Side-chain changes in a minibinder against a Chryseobacterium DUF3887 protein

The target was a DUF3887 domain-containing protein from Chryseobacterium.

Target sequence: MKKYLLILFSIFLLSCSYDKIYENRESDKQDAQKVINKFYFLVKEDNNKKEVFKLFSDRFFKEVGKERFEQILDKTDNDFGKVKDYELTDSWTQIIKGSNPISKYKLSYLVTRDSTQTKEYFRLQKENDSIKIISYRLDFDIIPKK

Starting minibinder: PEELLEVAKEVVRYLPPGAEIIDEEYDEERGEFWFKLSDGAKVKAIVEYKDNIYDVNVYFWPNGLLFFDVRIPVYN

Co-folded model of the target and the binder:
Amino acid sequence: MKKYLLILFSIFLLSCSYDKIYENRESDKQDAQKVINKFYFLVKEDNNKKEVFKLFSDRFFKEVGKERFEQILDKTDNDFGKVKDYELTDSWTQIIKGSNPISKYKLSYLVTRDSTQTKEYFRLQKENDSIKIISYRLDFDIIPKK
Amino acid sequence: PEELLEVAKEVVRYLPPGAEIIDEEYDEERGEFWFKLSDGAKVKAIVEYKDNIYDVNVYFWPNGLLFFDVRIPVYN
């Protein structure tokens, strides 16, 4: 009885020291895509900024500010037009399970607008069982004036 | 490097309205321009010129969670 308890305890200790890493599983990609699909659905309509902001981590807005991000979204629409279509062009996901679990997602899109295309990149992370956008990148060209 | 600074400032001013550049520094060791904006934001810019394109990366500090890659073609 005591011998088996020591063996069982040793096996438990070995298992607890090992993290498992899952990369690029299709289901993890799809989970993040649902959030970004909602983002693009909401930004197509005016007056949806409050619902757009709910997709983002509070940390994003502590540093960026809701007003600044709203101005960037508005400027993007004014300069390049509203989103007409978007296409996933690259993805990376990493799920780490263990004592300090982490779920990370990176999605890249080619976005078609009225007058041009933009490249838009999202980093997402799971917070309290909810996937939140924690970083936003916008790539565009400035066309020189004559 | 003075030309690159002016390109970086043009891109930073193009970004959201209502903020003006109130201070600027160049970190020569890292090749980074730093700007302080009138609304209290700090912005890092890295400018490269290649193949008749200025490639400007702009990061809103401290977290860099919002950033831009802006390309400015130069036509001859």

Every structure and every effect on binding described here came from computation, not from experiment.

In the first step, binder Leu65Phe left predicted affinity about level with the starting design, which remained our reference. In this loop, leucine had rested against target Phe60. The ring also reached target Arg59 and Glu63, but a backbone hydrogen bond to target Ser135 disappeared, so gains and losses may have cancelled.

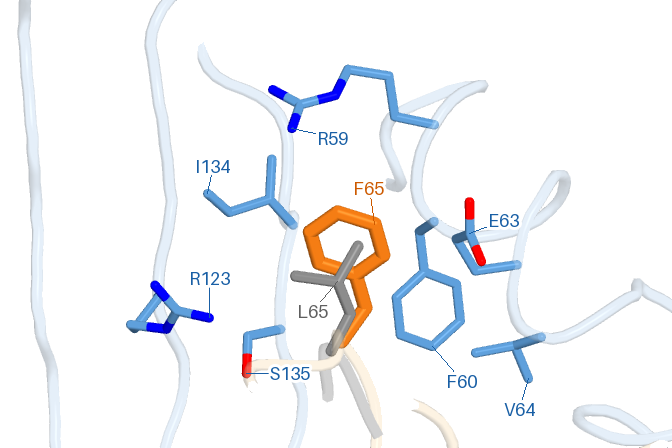
Binder Leu65Phe, with the old side chain gray, the new one orange, and target residues including Arg59, Phe60 and Glu63 blue. Dashes in these pictures mark polar contacts in a single prediction; the text counts only contacts that most of the models share.

Asp69Arg, in the binder's fifth strand, gave much higher predicted affinity and became the reference. This strand paired with a target strand, and position 69 kept its backbone bonds to target Leu138 and Phe140. Aspartate had formed a salt bridge with target Arg137 but sat beside the negative target Asp139. Arginine lay against Asp139 instead of repelling it, and that relief perhaps outweighed having a positive charge near Arg137.

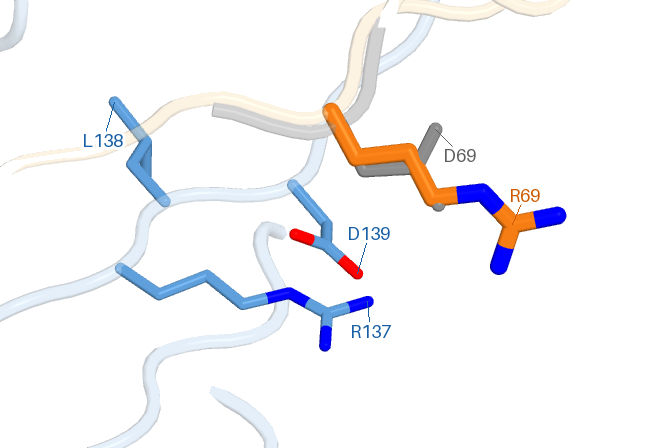
Binder Asp69Arg with target Arg137, Leu138 and Asp139.

With Leu66Asp, on the same binder strand, predicted affinity was much lower. Leucine had nestled among target Phe60, Val64 and Tyr136, whereas aspartate left them for a salt bridge with target Arg137. Binder Tyr14 also lost hold of target Lys75 and Asp79. A charge pair was apparently a poor exchange for hydrophobic packing.

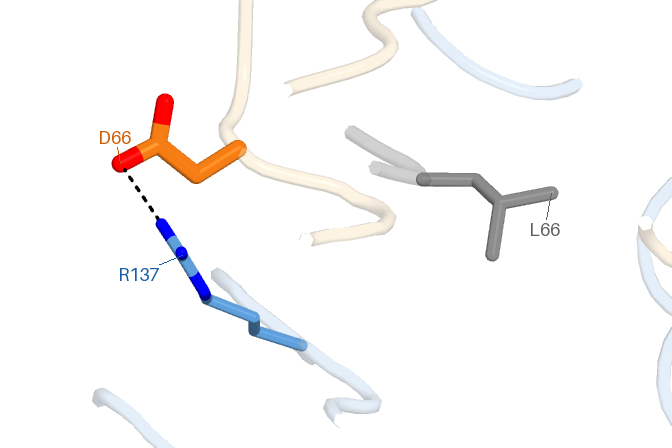
Binder Leu66Asp near target Arg137, with the old binder overlaid on the new pose.

The next step combined binder Leu65Ala and Arg69Tyr, and predicted affinity fell far below the reference. Alanine kept leucine's partners, while tyrosine kept the strand pairing and the contact with target Asp139. Some packing shifted elsewhere, including binder Leu66 leaving target Phe60, but the contacts did not clearly explain the drop, and neither change could be blamed alone.

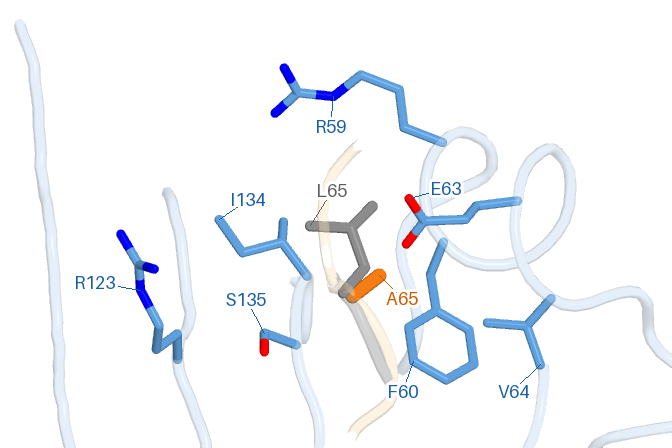
Binder Leu65Ala among target residues including Phe60, Glu63 and Ser135.

Binder Leu65Met lowered predicted affinity. Methionine touched target Arg59 and Phe60 but not Glu63, and the loop lost its backbone hydrogen bonds to target Glu63 and Ser135. A flexible, unbranched side chain may have held this loop less well than leucine or a ring.

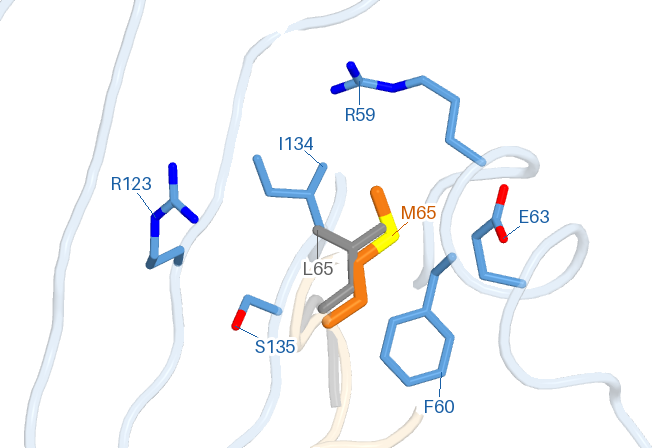
Binder Leu65Met near target Arg59, Phe60 and Glu63.

Binder Pro62Ile and Phe68Leu together produced much lower predicted affinity. In the loop, isoleucine met target Val64 where proline had met target Glu63. On the strand, leucine kept target Leu138 but exchanged target Ile72 for Phe140. Binder Tyr14 also lost its hydrogen bond to target Asp79. A looser loop, the missing ring or both could have been responsible.

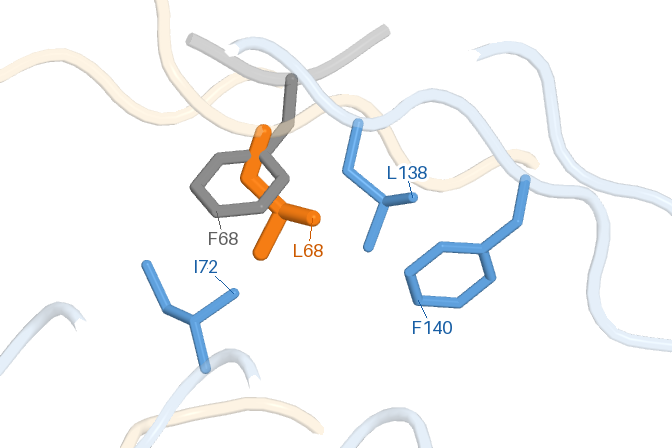
Binder Phe68Leu with target Ile72, Leu138 and Phe140.

Predicted affinity was lower with Ile72Phe, farther along the binder's fifth strand. Isoleucine had sat against Ile142 in a target loop, and phenylalanine only grazed it. The compact, branched side chain, a type well suited to strands, probably fitted that spot better.

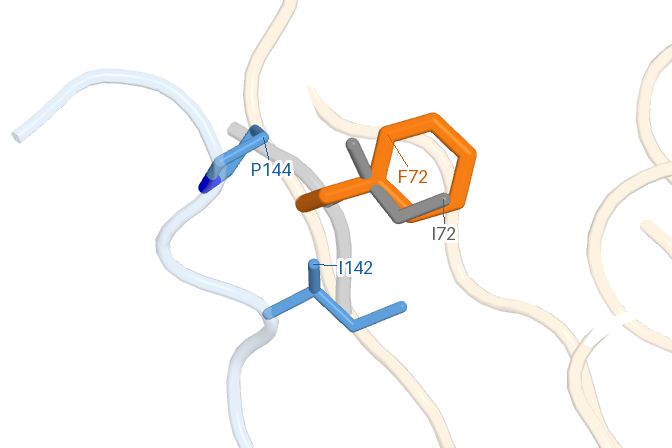
Binder Ile72Phe with target Ile142 and Pro144.

Phe60Arg, in the binder's fourth strand, led to lower predicted affinity. The ring had lain against Arg68 on a target helix, a common pairing for aromatic side chains. The change replaced that contact with two neighbouring positive charges, which presumably repelled each other.

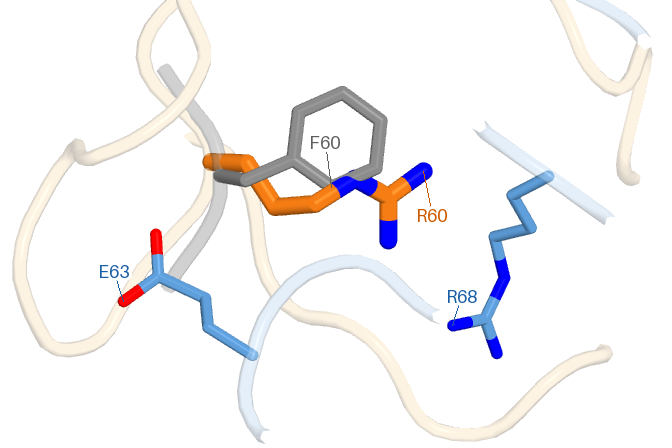
Binder Phe60Arg with target Glu63 and Arg68.

For binder Phe68Trp, predicted affinity came out much lower. Phenylalanine had bridged Ile72 on a target helix and Leu138 on the target strand, but tryptophan kept only Ile72. The larger ring seemingly could not settle between the two.

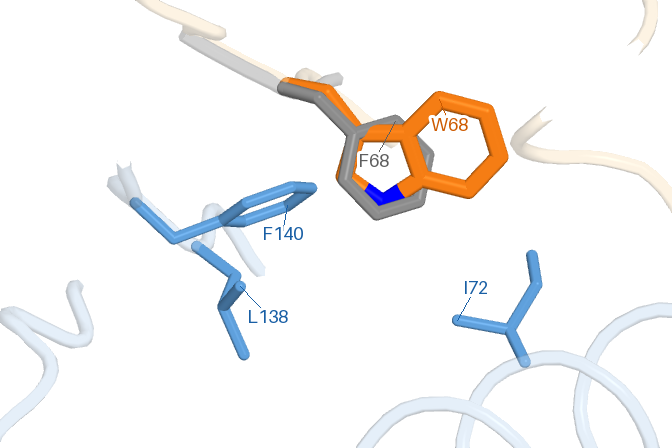
Binder Phe68Trp beside target Ile72, Leu138 and Phe140.

Back in the binder loop, Leu65Gly made predicted affinity much lower. Backbone bonds to target Ser135 and Tyr136 survived, but packing against target Phe60 and Glu63 vanished, along with some hydrogen bonding to Glu63. This suggested that the backbone needed help from a side chain, and glycine's flexibility may have added to the cost.

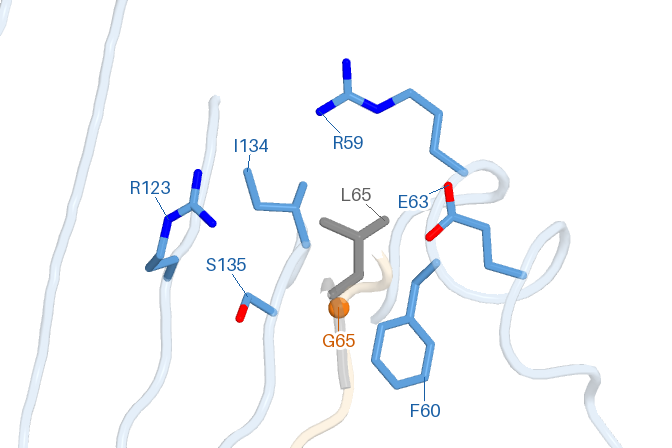
Binder Leu65Gly near target Phe60, Glu63 and Ser135.

Pairing binder Pro16Asp with Arg71Asn gave much lower predicted affinity. At loop position 16, aspartate formed a salt bridge with target Arg68, which proline had hardly reached. On the strand, asparagine preserved the backbone bonds to target Phe140 and Ile142. Binder Gly64 and Leu65, however, lost their hydrogen bonds to target Glu63. That loss, or removing a positive charge near target Asp141, may have mattered, but the two changes were not tested separately.

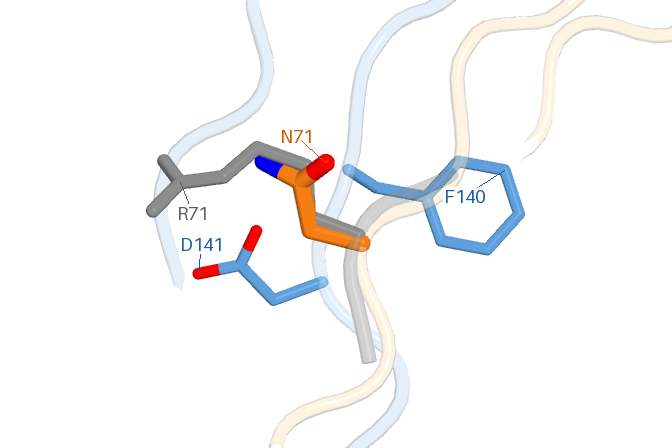
Binder Arg71Asn with target Phe140 and Asp141.

With Phe67Ser in the binder's fifth strand, predicted affinity was higher, and this design, still carrying Arg69, became the reference. The ring had leaned on target Arg137. Serine hydrogen-bonded to it instead and kept the backbone pairing with target Tyr136 and Leu138. Binder Asn57 also bonded to Arg137, and binder Arg71 gained a salt bridge with target Asp141. A small polar residue may have let Arg137 settle among hydrogen-bonding partners.

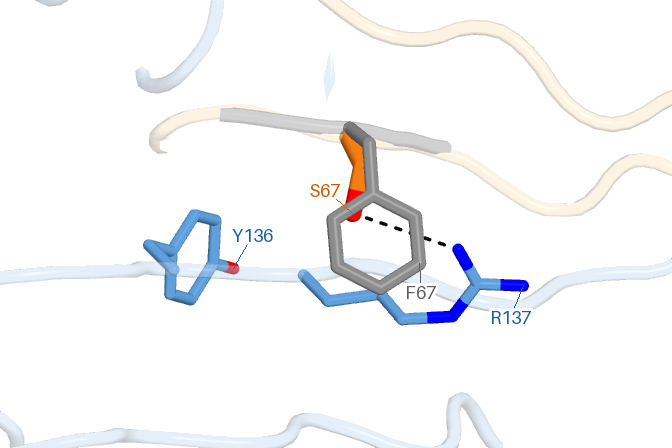
Binder Phe67Ser with target Tyr136 and Arg137.

Binder Pro16Trp and Arg69Asn together raised predicted affinity, and both joined Ser67 in the reference. Proline had touched target Ile72, while tryptophan covered both that residue and target Arg68. Asparagine retained the strand pairing and the contacts with target Asp139 without putting a positive charge beside target Arg137, although binder Arg71 lost its salt bridge. Broader packing and reduced repulsion were both plausible causes, and this step could not distinguish them.

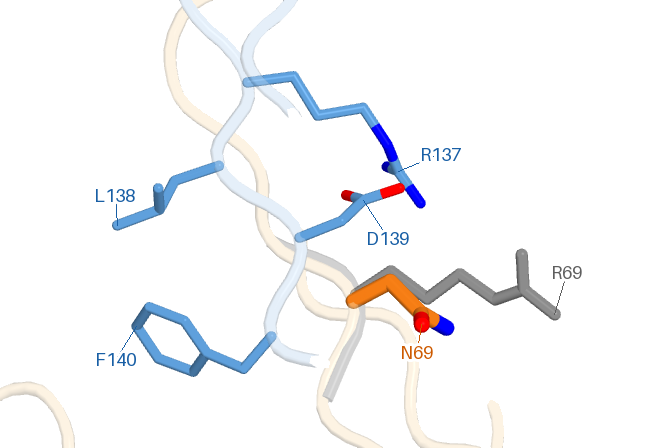
Binder Arg69Asn with target Arg137, Leu138, Asp139 and Phe140.

Predicted affinity was essentially unchanged by binder Leu65Tyr with Pro73Glu, so the reference stood. Tyrosine kept leucine's partners and added target Arg59, Ile134 and a backbone bond to Ser135. On the fifth strand, proline had only brushed target Ile142, whereas glutamate paired its backbone with target Ile143 and Lys145. The contacts did not explain why these additions brought no net gain.

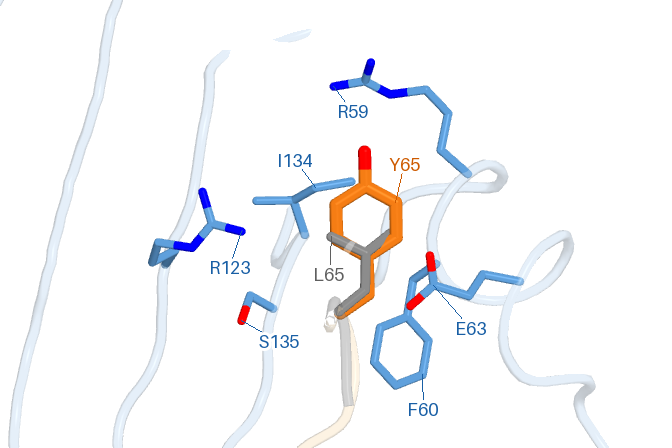
Binder Leu65Tyr near target Arg59, Phe60, Glu63 and Ile134.

Two changes in the binder loop, Pro62Val and Gly64Asp, resulted in much lower predicted affinity. Proline had rested on target Glu63, and glycine's backbone had hydrogen-bonded to it. Neither replacement held a lasting contact, and the binder shifted on the target. Proline and glycine may have shaped the turn, and aspartate may have been repelled by Glu63, though the share of each change remained unknown.

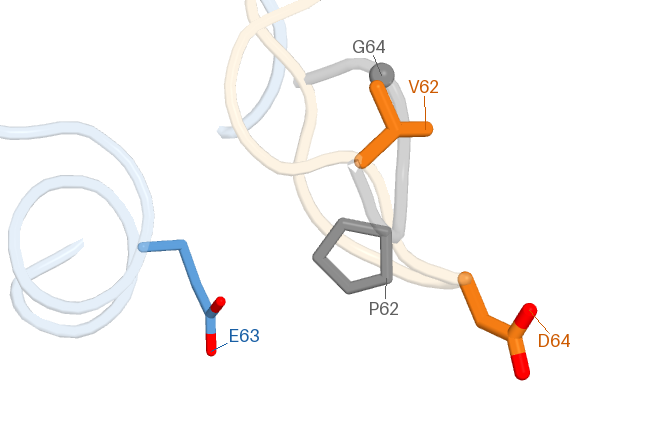
Binder Pro62Val and Gly64Asp with target Glu63.

Binder Phe68Gln had lower predicted affinity than the reference. Glutamine stayed against target Leu138 but lost target Ile72. Like leucine and tryptophan before it, it reached only one of phenylalanine's two partners, supporting the idea that this position needed to span both.

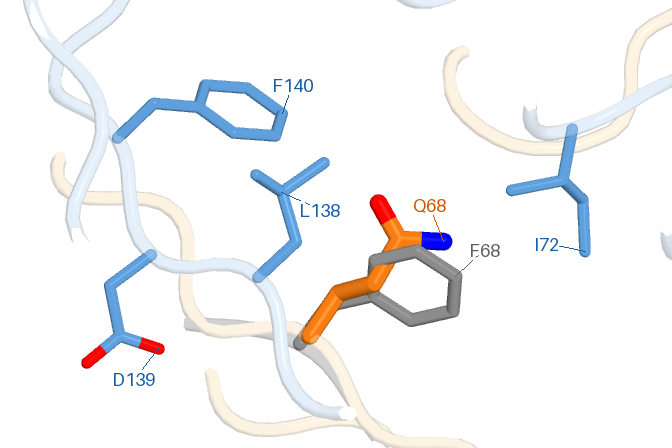
Binder Phe68Gln with target Ile72, Leu138, Asp139 and Phe140.

The best design overall therefore carried Pro16Trp, Phe67Ser and Asp69Asn relative to the start. Its predicted affinity was much higher than the starting design's, and its interface was modelled with confidence.

Final minibinder: PEELLEVAKEVVRYLWPGAEIIDEEYDEERGEFWFKLSDGAKVKAIVEYKDNIYDVNVYFWPNGLLSFNVRIPVYN

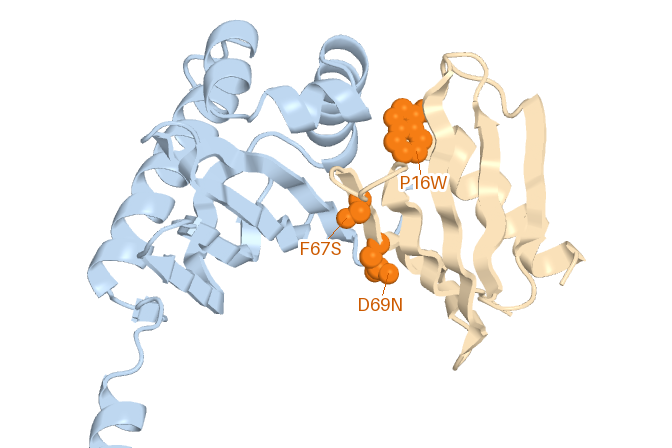
The whole final complex, with the target pale blue, the binder pale orange and the side chains that differ from the start as orange spheres.

So what did this target want from a binder? The predictions favored a strand paired with the backbone of target Tyr136, Leu138 and Phe140. On its hydrophobic face, binder Leu66 lay among target Phe60, Val64 and Tyr136, and binder Phe68 spanned target Ile72 and Leu138. Farther along, isoleucine was preferred to phenylalanine at binder position 72. Facing target Arg137 and Asp139, the best design used neutral polar side chains, binder Ser67 and Asn69.

Around that strand, the predictions favored keeping binder Pro62 and Gly64 beside target Glu63, with leucine or a similarly performing aromatic residue at binder position 65. Target Arg68 was covered by the rings of binder Phe60 and Trp16, though Trp16 was only assessed together with Asn69. They argued against aspartate at binder positions 66 and 69, arginine at 60, glycine or methionine at 65, and a larger ring or a polar side chain at 68.